# Mutations in a minibinder against a Secundilactobacillus MIP18 family-like domain-containing protein

Target sequence: MTDETLLKAIQDQLQTVYEPQLMVDVYNLGLIYDITVAAGHCYITMTLPSMGCGCVPQVTDNVQQVCNQVDGISQTTVAVVWQPAWTPAKMNRIARITMQTNRG

Starting binder: GRSKKYEEYDKLFEKAEGTEAEKEYNKLLEEIWERSQKRAEKIRKENPGDEKEARRIVRREVIPELRKDFRNELEKLLSLLQ

Predicted starting complex, target first:
Amino acid sequence: MTDETLLKAIQDQLQTVYEPQLMVDVYNLGLIYDITVAAGHCYITMTLPSMGCGCVPQVTDNVQQVCNQVDGISQTTVAVVWQPAWTPAKMNRIARITMQTNRG
Amino acid sequence: GRSKKYEEYDKLFEKAEGTEAEKEYNKLLEEIWERSQKRAEKIRKENPGDEKEARRIVRREVIPELRKDFRNELEKLLSLLQ
């Protein structure tokens, strides 16, 4: 699998992991700050919107799980950072529209 | 397969990209976010040692208003671009 194809597959999998307060996926919310792959190991640097939610282990475990499902990935390390702090400006268009339509 | 409504909004967002209207919209979203965080922090302080109750109150009282405020600002932006 090429690096571009592998990265795309990881990004697609990240779109299946939801942030539980905003109910939008971690990728479209702009919570993923970096994705690096080396020798079958996926390294994710991410943050959370942090509004007093105790959901950090739940979300990071889900991220690790879905990234490990990608062909060519044998393990995933997730690092949570709090700087820069997430703001709504980091949401892409999909996230903003999803909040608008209430996802039915 | 995204809905027709999603695709209409997507085209309007492309028109907004880089405009002063989009910059103001993003600034207002940040202000809404900051107010919501302050409300959530106050709720946590008012419920020391009861994180479950604080989460319940935030979900019930802060998140719906946050989503409503985000929606209203998006509607204002899109109305300017039509």

All structures were computed, and every binding effect below is a prediction rather than a measurement.

## D10->K, Y25->P and L74->P

In the starting binder, the first working design, D10 (helix 1) formed a salt bridge with target R93, Y25 (helix 2) lay against target R96, and L74 (helix 3) against target Q100. On this prediction, the mutations would make binding far weaker. K10 touched target I97 instead, P25 lost contact and P74 stayed on Q100. The prolines probably strained their helices, and lysine is a poor partner for arginine.

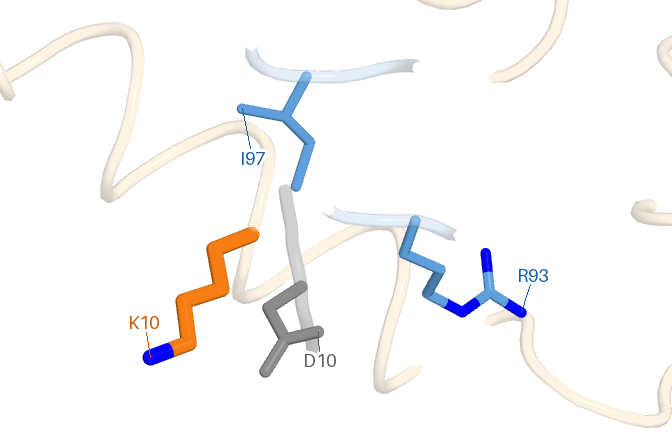
D10->K near target R93 and I97, with the old side chain gray, the new one orange and target residues blue. Here and below, any dashes link polar atoms that lie close in one sampled model; only those that persist from model to model count as bonds in the text.

## D10->E and L74->Q

This mutant altered the same partners of target R93 and Q100. Predicted engagement of the target persisted essentially unchanged, and the starting design was kept. E10 met target I97 rather than R93, but binder E17 formed a salt bridge to that arginine, perhaps compensating. Q74 retained its contact with Q100 and added a hydrogen bond.

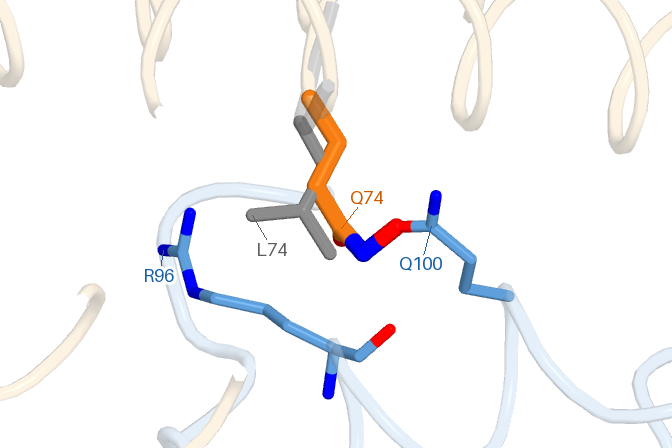
L74->Q near target R96 and Q100.

## E30->K and R67->L

E30 (helix 2) hydrogen-bonded to target T87, and R67 (helix 3) to the backbone of target L22. When introduced together, the mutations severely impaired predicted binding. The mutant could not be placed reliably on the target, so its contacts are unknown. Leucine cannot reproduce arginine's side-chain hydrogen bonds, although the charge reversal at position 30 may also have mattered.

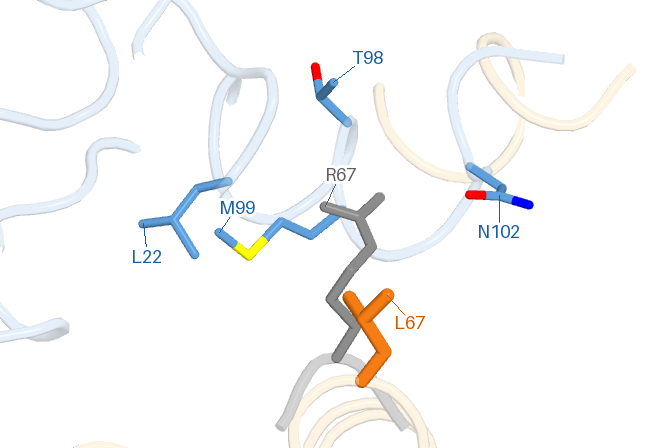
R67->L, overlaid on the earlier design's pose, near target L22, T98, M99 and N102.

## R2->W, N26->W and E75->Y

R2, in a loop, grazed target I94, while N26 (helix 2) and E75 (helix 3) hydrogen-bonded to target R96 and Q100, respectively. Of the two designs, the better predicted binder was the working design. W2 rested on I94, W26 covered target P88, A89 and R96, and Y75 only brushed Q100. The added aromatic surface apparently did not repay the lost polar pairings.

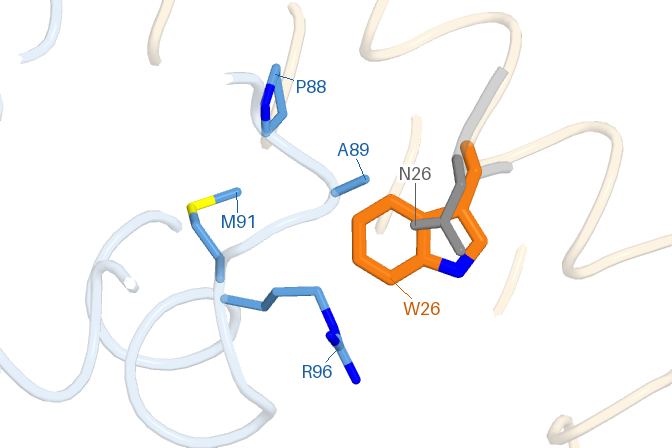
N26->W near target P88, A89 and R96.

## A54->F and V62->A

In helix 3, A54 had no lasting target contact and V62 only skimmed target M51. Against the target, this mutant was predicted to outperform the working design, and it took over that role. F54 lay on target G52, while A62 remained marginal to M51. Glycine leaves its backbone accessible to a flat ring, a plausible source of the gain, though neither mutation was tested alone.

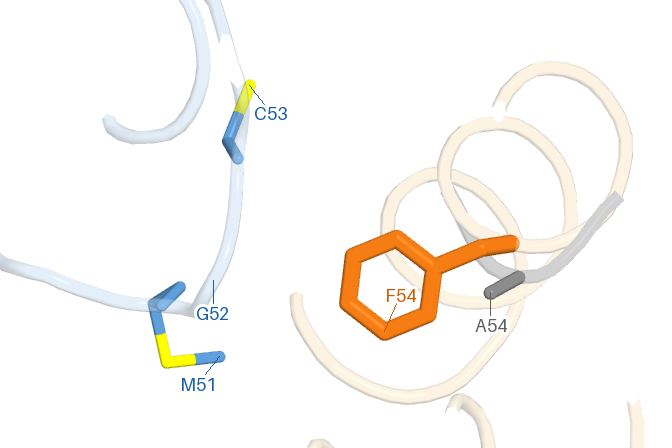
A54->F near target M51, G52 and C53.

## F13->V and Q37->D

F13 (helix 1) spanned target R93, R96 and I97, and Q37 (helix 2) hydrogen-bonded to the backbone of target S50. On this prediction, the pair would weaken binding. D37 still bonded to S50, but V13 no longer reached R96. Valine probably covered too little of the surface formed by isoleucine and the arginine stems.

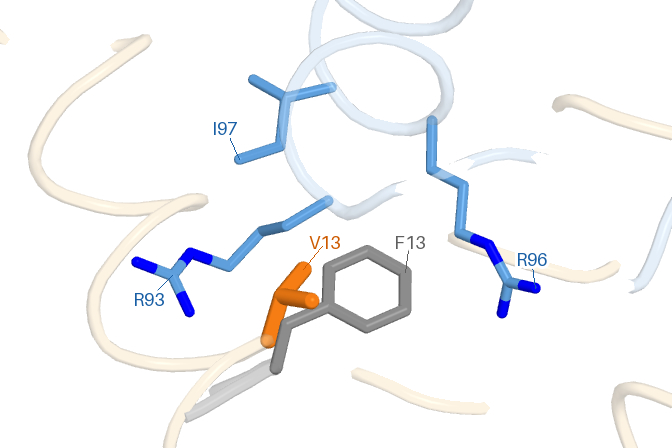
F13->V near target R93, R96 and I97.

## Y9->I, D10->V and L74->T

Y9 (helix 1) touched target I97 and T101, D10 met target R93 and I97, and L74 lay against target Q100. Modelled engagement of the target waned. I9 lost T101 and V10 lost the salt bridge, while T74 stayed on Q100. All three replacements branch at the beta carbon, which may also have made the helices less stable.

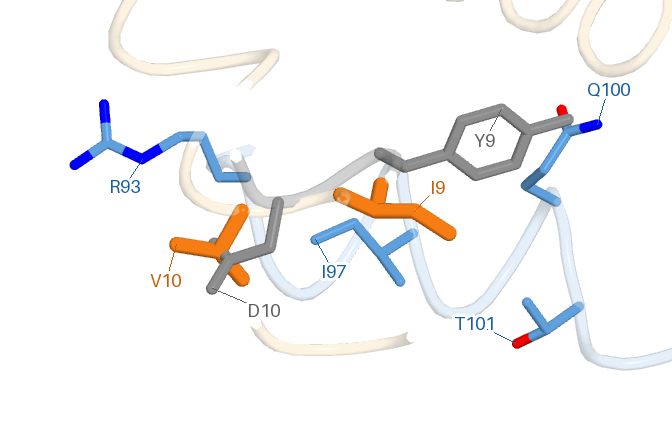
Y9->I and D10->V near target R93, I97 and T101.

## Y6->V, R67->G and F70->L

Y6 (helix 1) touched target I97. In helix 3, R67 bonded to the backbone at target L22 and M99, and F70 rested on target P88 and M99. Introduced together, the mutations greatly impaired predicted binding. V6 and L70 kept those partners, whereas G67 made no stable contact. Losing the arginine, and placing flexible glycine in a helix, seemed the likeliest cause.

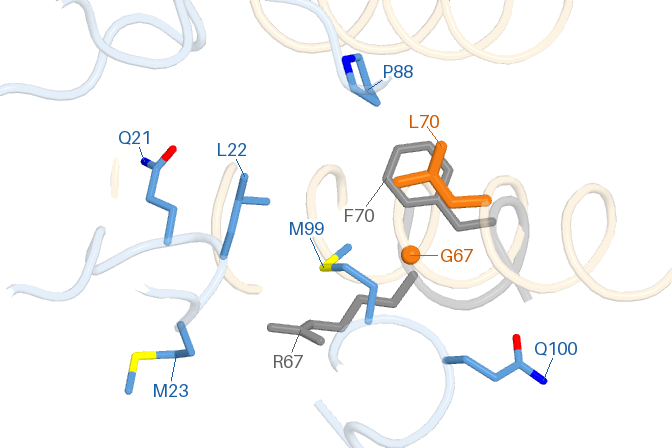
F70->L and R67->G near target L22, P88 and M99.

## D10->L and F13->Q

D10 paired with target R93 and touched I97, while F13 covered both and target R96. Of the two designs, the working design was expected to bind better. L10 kept only I97, whereas Q13 reached all three residues. The missing salt bridge may have been responsible, or glutamine may have covered this patch less effectively than a ring.

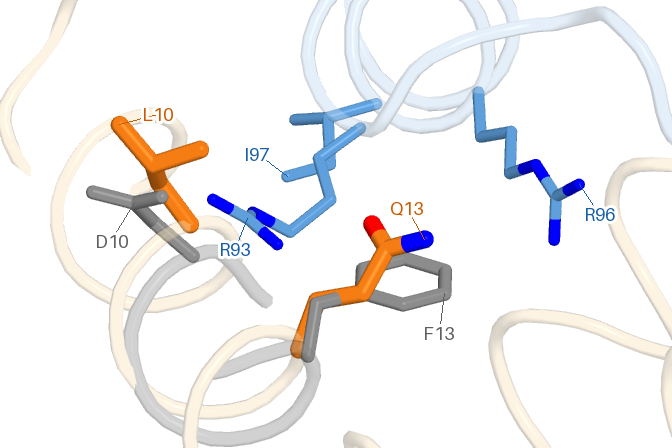
F13->Q and D10->L near target R93, R96 and I97.

## Y9->L, L29->W and I63->F

Y9 contacted target I97 and T101, L29 (helix 2) target P88, and I63 (helix 3) target Q21 and M51. The mutant performed far worse than the working design in the prediction. L9 traded T101 for target Q100, F63 lost M51, and W29 extended to target M91 and M99. Neighboring binder E30 lost contact with target A89 and packed less against T87, suggesting that tryptophan crowded this region.

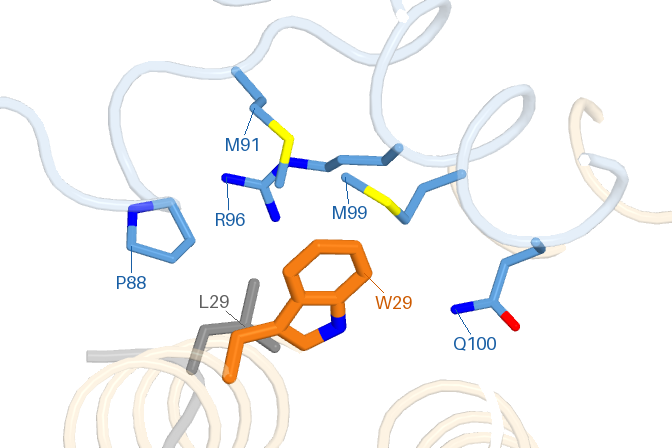
L29->W near target P88, M91 and M99.

## Y6->I, F13->K and R71->Y

Y6 touched target I97, F13 covered target R93, R96 and I97, and R71 (helix 3) bonded to the backbone of target Q100. On this prediction, binding would become much weaker. I6 gained R93, but K13 lost contact and Y71 lay against Q100 without the hydrogen bond. A lysine facing the target's arginines was probably repelled.

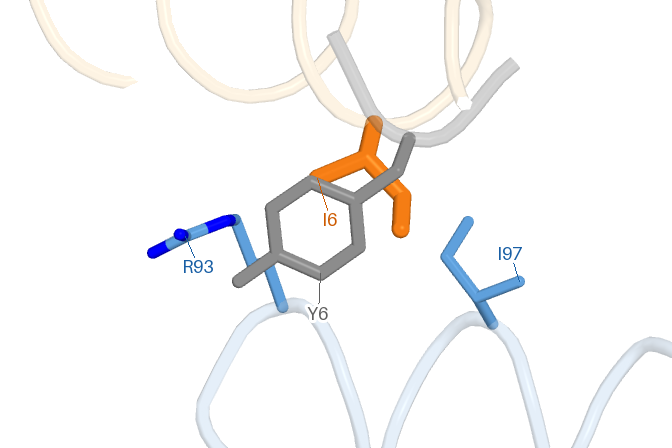
Y6->I, with the old binder overlaid on the new pose, near target R93 and I97.

## Y25->S and I63->W

Y25 lay against target R96, and I63 against target Q21 and M51. Predicted engagement intensified, and the mutant became the working design. S25 made no lasting contact, while W63 kept both partners and added target L22 and P49. The broad indole probably bridged these two target loops better than isoleucine or the earlier phenylalanine, although its effect was not isolated. Binder R67 shifted its hydrogen bonding to the Q21 backbone.

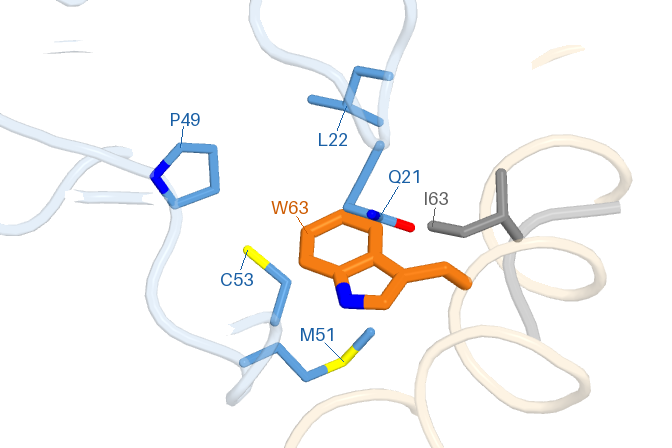
I63->W near target Q21, L22, P49 and M51.

## F70->M and E75->R

F70 now touched target L22, P88 and M99, while E75 only grazed target Q100. When introduced, these mutations had no clear effect on predicted binding, and the working design was retained. M70 kept P88 and M99, and R75 hydrogen-bonded to Q100. A flexible hydrophobic chain apparently could stand in for the ring.

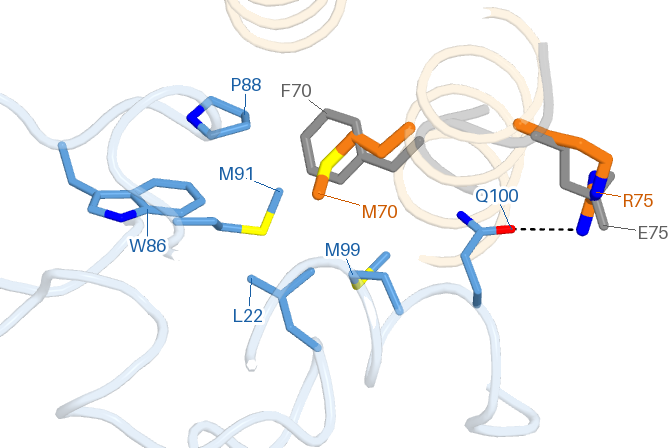
F70->M and E75->R near target P88, M99 and Q100.

## E30->N, R71->K and L74->Y

E30 rested on target T87 and P88, R71 bonded through its own backbone to target Q100, and L74 touched target R96, M99 and Q100. Of the two designs, the working design was by far the better predicted binder. K71 preserved the backbone bond, but N30 only brushed the target and Y74 kept just Q100. Asparagine may have been too short, and tyrosine too bulky.

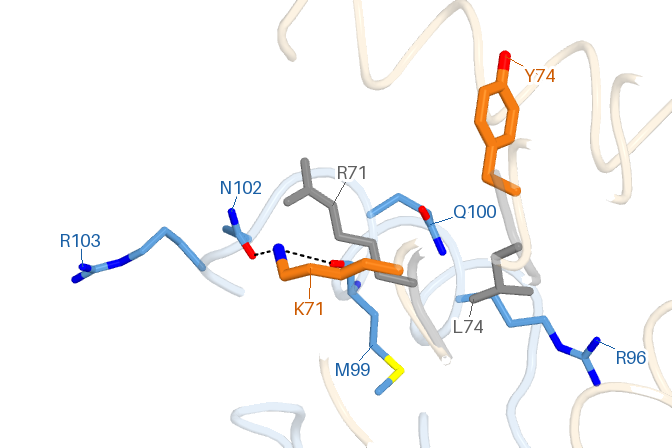
R71->K and L74->Y near target R96, M99 and Q100.

## Y9->F and L66->R

Y9 contacted target I97, Q100 and T101, and L66 (helix 3) lightly touched target L22 and M51. Against the target, the mutant was computed to perform far worse than the working design. F9 kept the same partners and R66 hydrogen-bonded to target Q21, but binder W33 and A40 lost M51, and W63 lost L22. The added charge probably disturbed this hydrophobic cluster, though the missing tyrosine hydroxyl could have contributed.

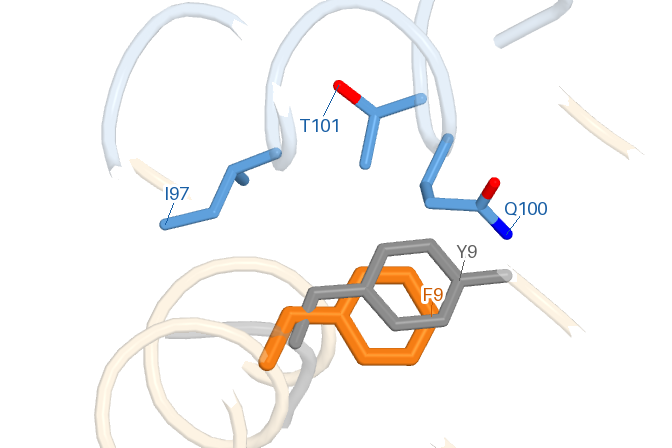
Y9->F near target I97, Q100 and T101.

## L29->R and E30->F

L29 and E30 both touched target P88, and E30 also met target T87. On this prediction, the pair would make binding weaker. F30 kept only T87. R29 bonded to the P88 backbone but approached target R96, where repulsion between like charges may have outweighed the new bond.

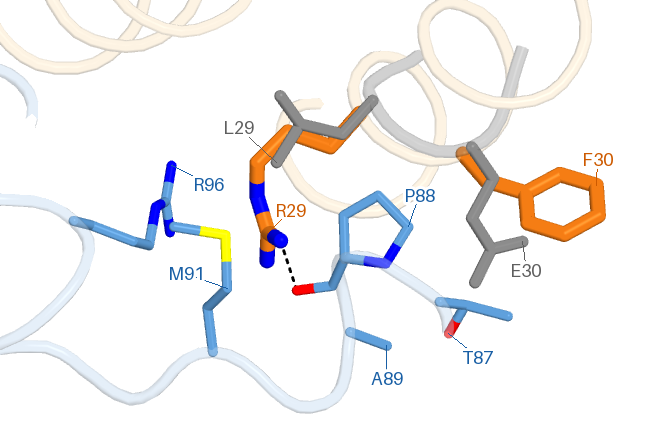
L29->R and E30->F near target T87, P88 and R96.

## L29->Y and V58->K

L29 rested on target P88, and V58 (helix 3) skimmed target M51 and G52. Modelled engagement waned sharply. Y29 added target M91 and R96, and K58 hydrogen-bonded to target S50, yet binder E14 and E17 lost contacts with target R93. A larger residue at position 29 may have displaced the binder, and lysine may have been ill-suited beside M51.

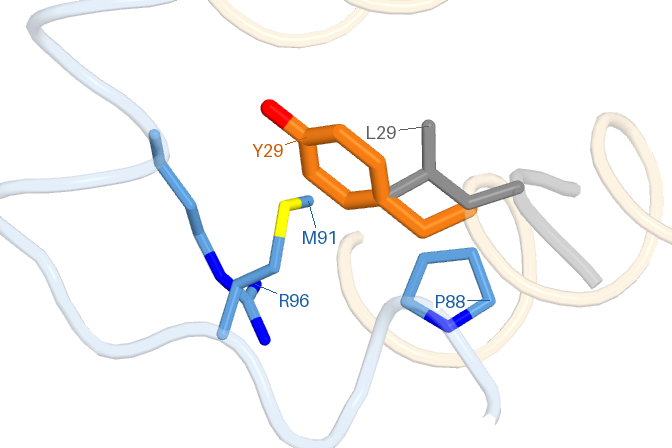
L29->Y near target P88, M91 and R96.

## R55->G, A62->Q and F70->Y

In helix 3, R55 lay against target G54, A62 grazed target M51, and F70 touched target L22, P88 and M99. Introduced together, the mutations impaired predicted binding. G55 and Q62 made only marginal contacts, and binder W33 lost M51. Y70 kept M99 and bonded through its backbone to target Q100, but left L22 and P88, perhaps because its hydroxyl was unsuited to those nonpolar neighbors.

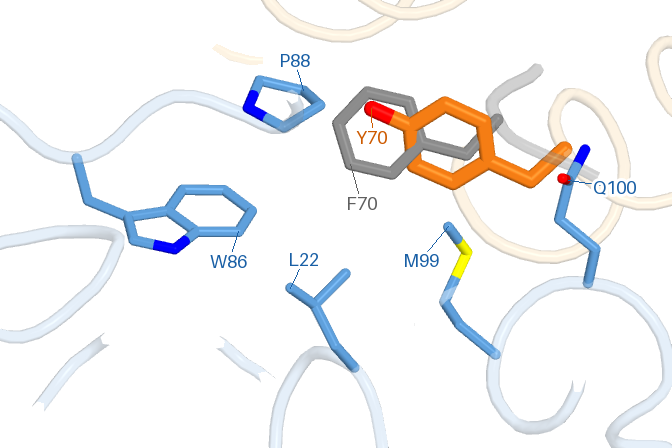
F70->Y near target L22, P88, M99 and Q100.

## E31->K, R59->S and F70->L

E31 (helix 2) had no stable target contact, R59 (helix 3) brushed target Q21 and C53, and F70 touched target L22, P88 and M99. Of the two designs, the better predicted binder was the mutant, which became the working design. K31 made no lasting contact, S59 grazed Q21 and L70 kept only P88. Binder E14 gained a salt bridge to target R93, and E30 and W33 reached target A89 and T87, respectively. The binder may have settled more closely, but the mutated residues' own contacts did not explain the gain.

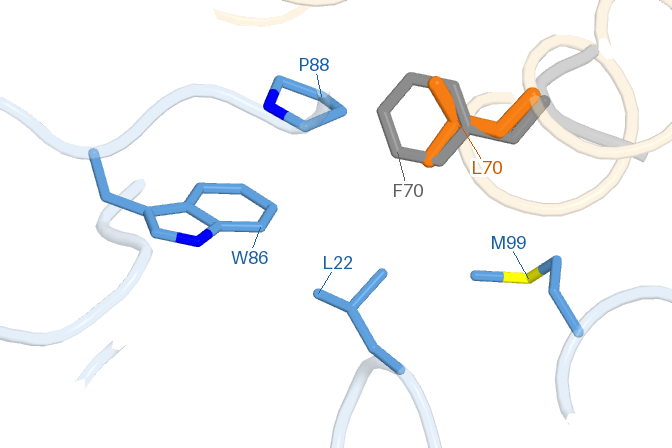
F70->L near target L22, W86, P88 and M99.

## Final design and target preferences

The best design carried Y25->S, E31->K, A54->F, R59->S, V62->A, I63->W and F70->L. It was predicted to bind far better than the starting design, with a confidently modelled interface.

Final binder: GRSKKYEEYDKLFEKAEGTEAEKESNKLLEKIWERSQKRAEKIRKENPGDEKEFRRIVSREAWPELRKDLRNELEKLLSLLQ

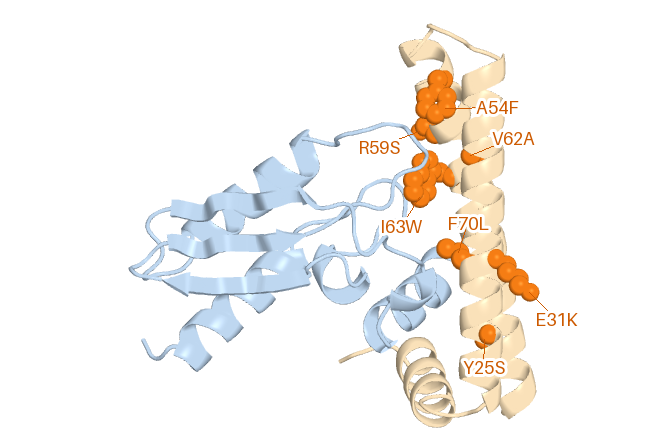
The final complex, with the target pale blue, the binder pale orange and side chains differing from the start as orange spheres.

Although mutations were always tested in groups, the predictions favored hydrophobic cover for the target's P49 to C53 loop: binder W33 and W63 on P49 and M51, F54 on G52 and C53, and smaller nonpolar residues at 40, 58, 62 and 66 around M51. Beside target P88, they favored leucine at binder position 29, glutamate at 30 and a nonpolar residue at 70.

Along the target's R93 to T101 helix, they favored aromatic Y6, Y9 and F13 over I97, acidic residues at binder positions 10, 14 and 17 facing R93, N26 bonded to R96, and leucine or glutamine at 74 against Q100. Binder R67 supplied a hydrogen bond to the target backbone near Q21 and L22.

The predictions disfavored mutants that placed positive charge near target R93, R96 or M51, enlarged binder position 29, replaced binder R67, or introduced proline or glycine into the helices.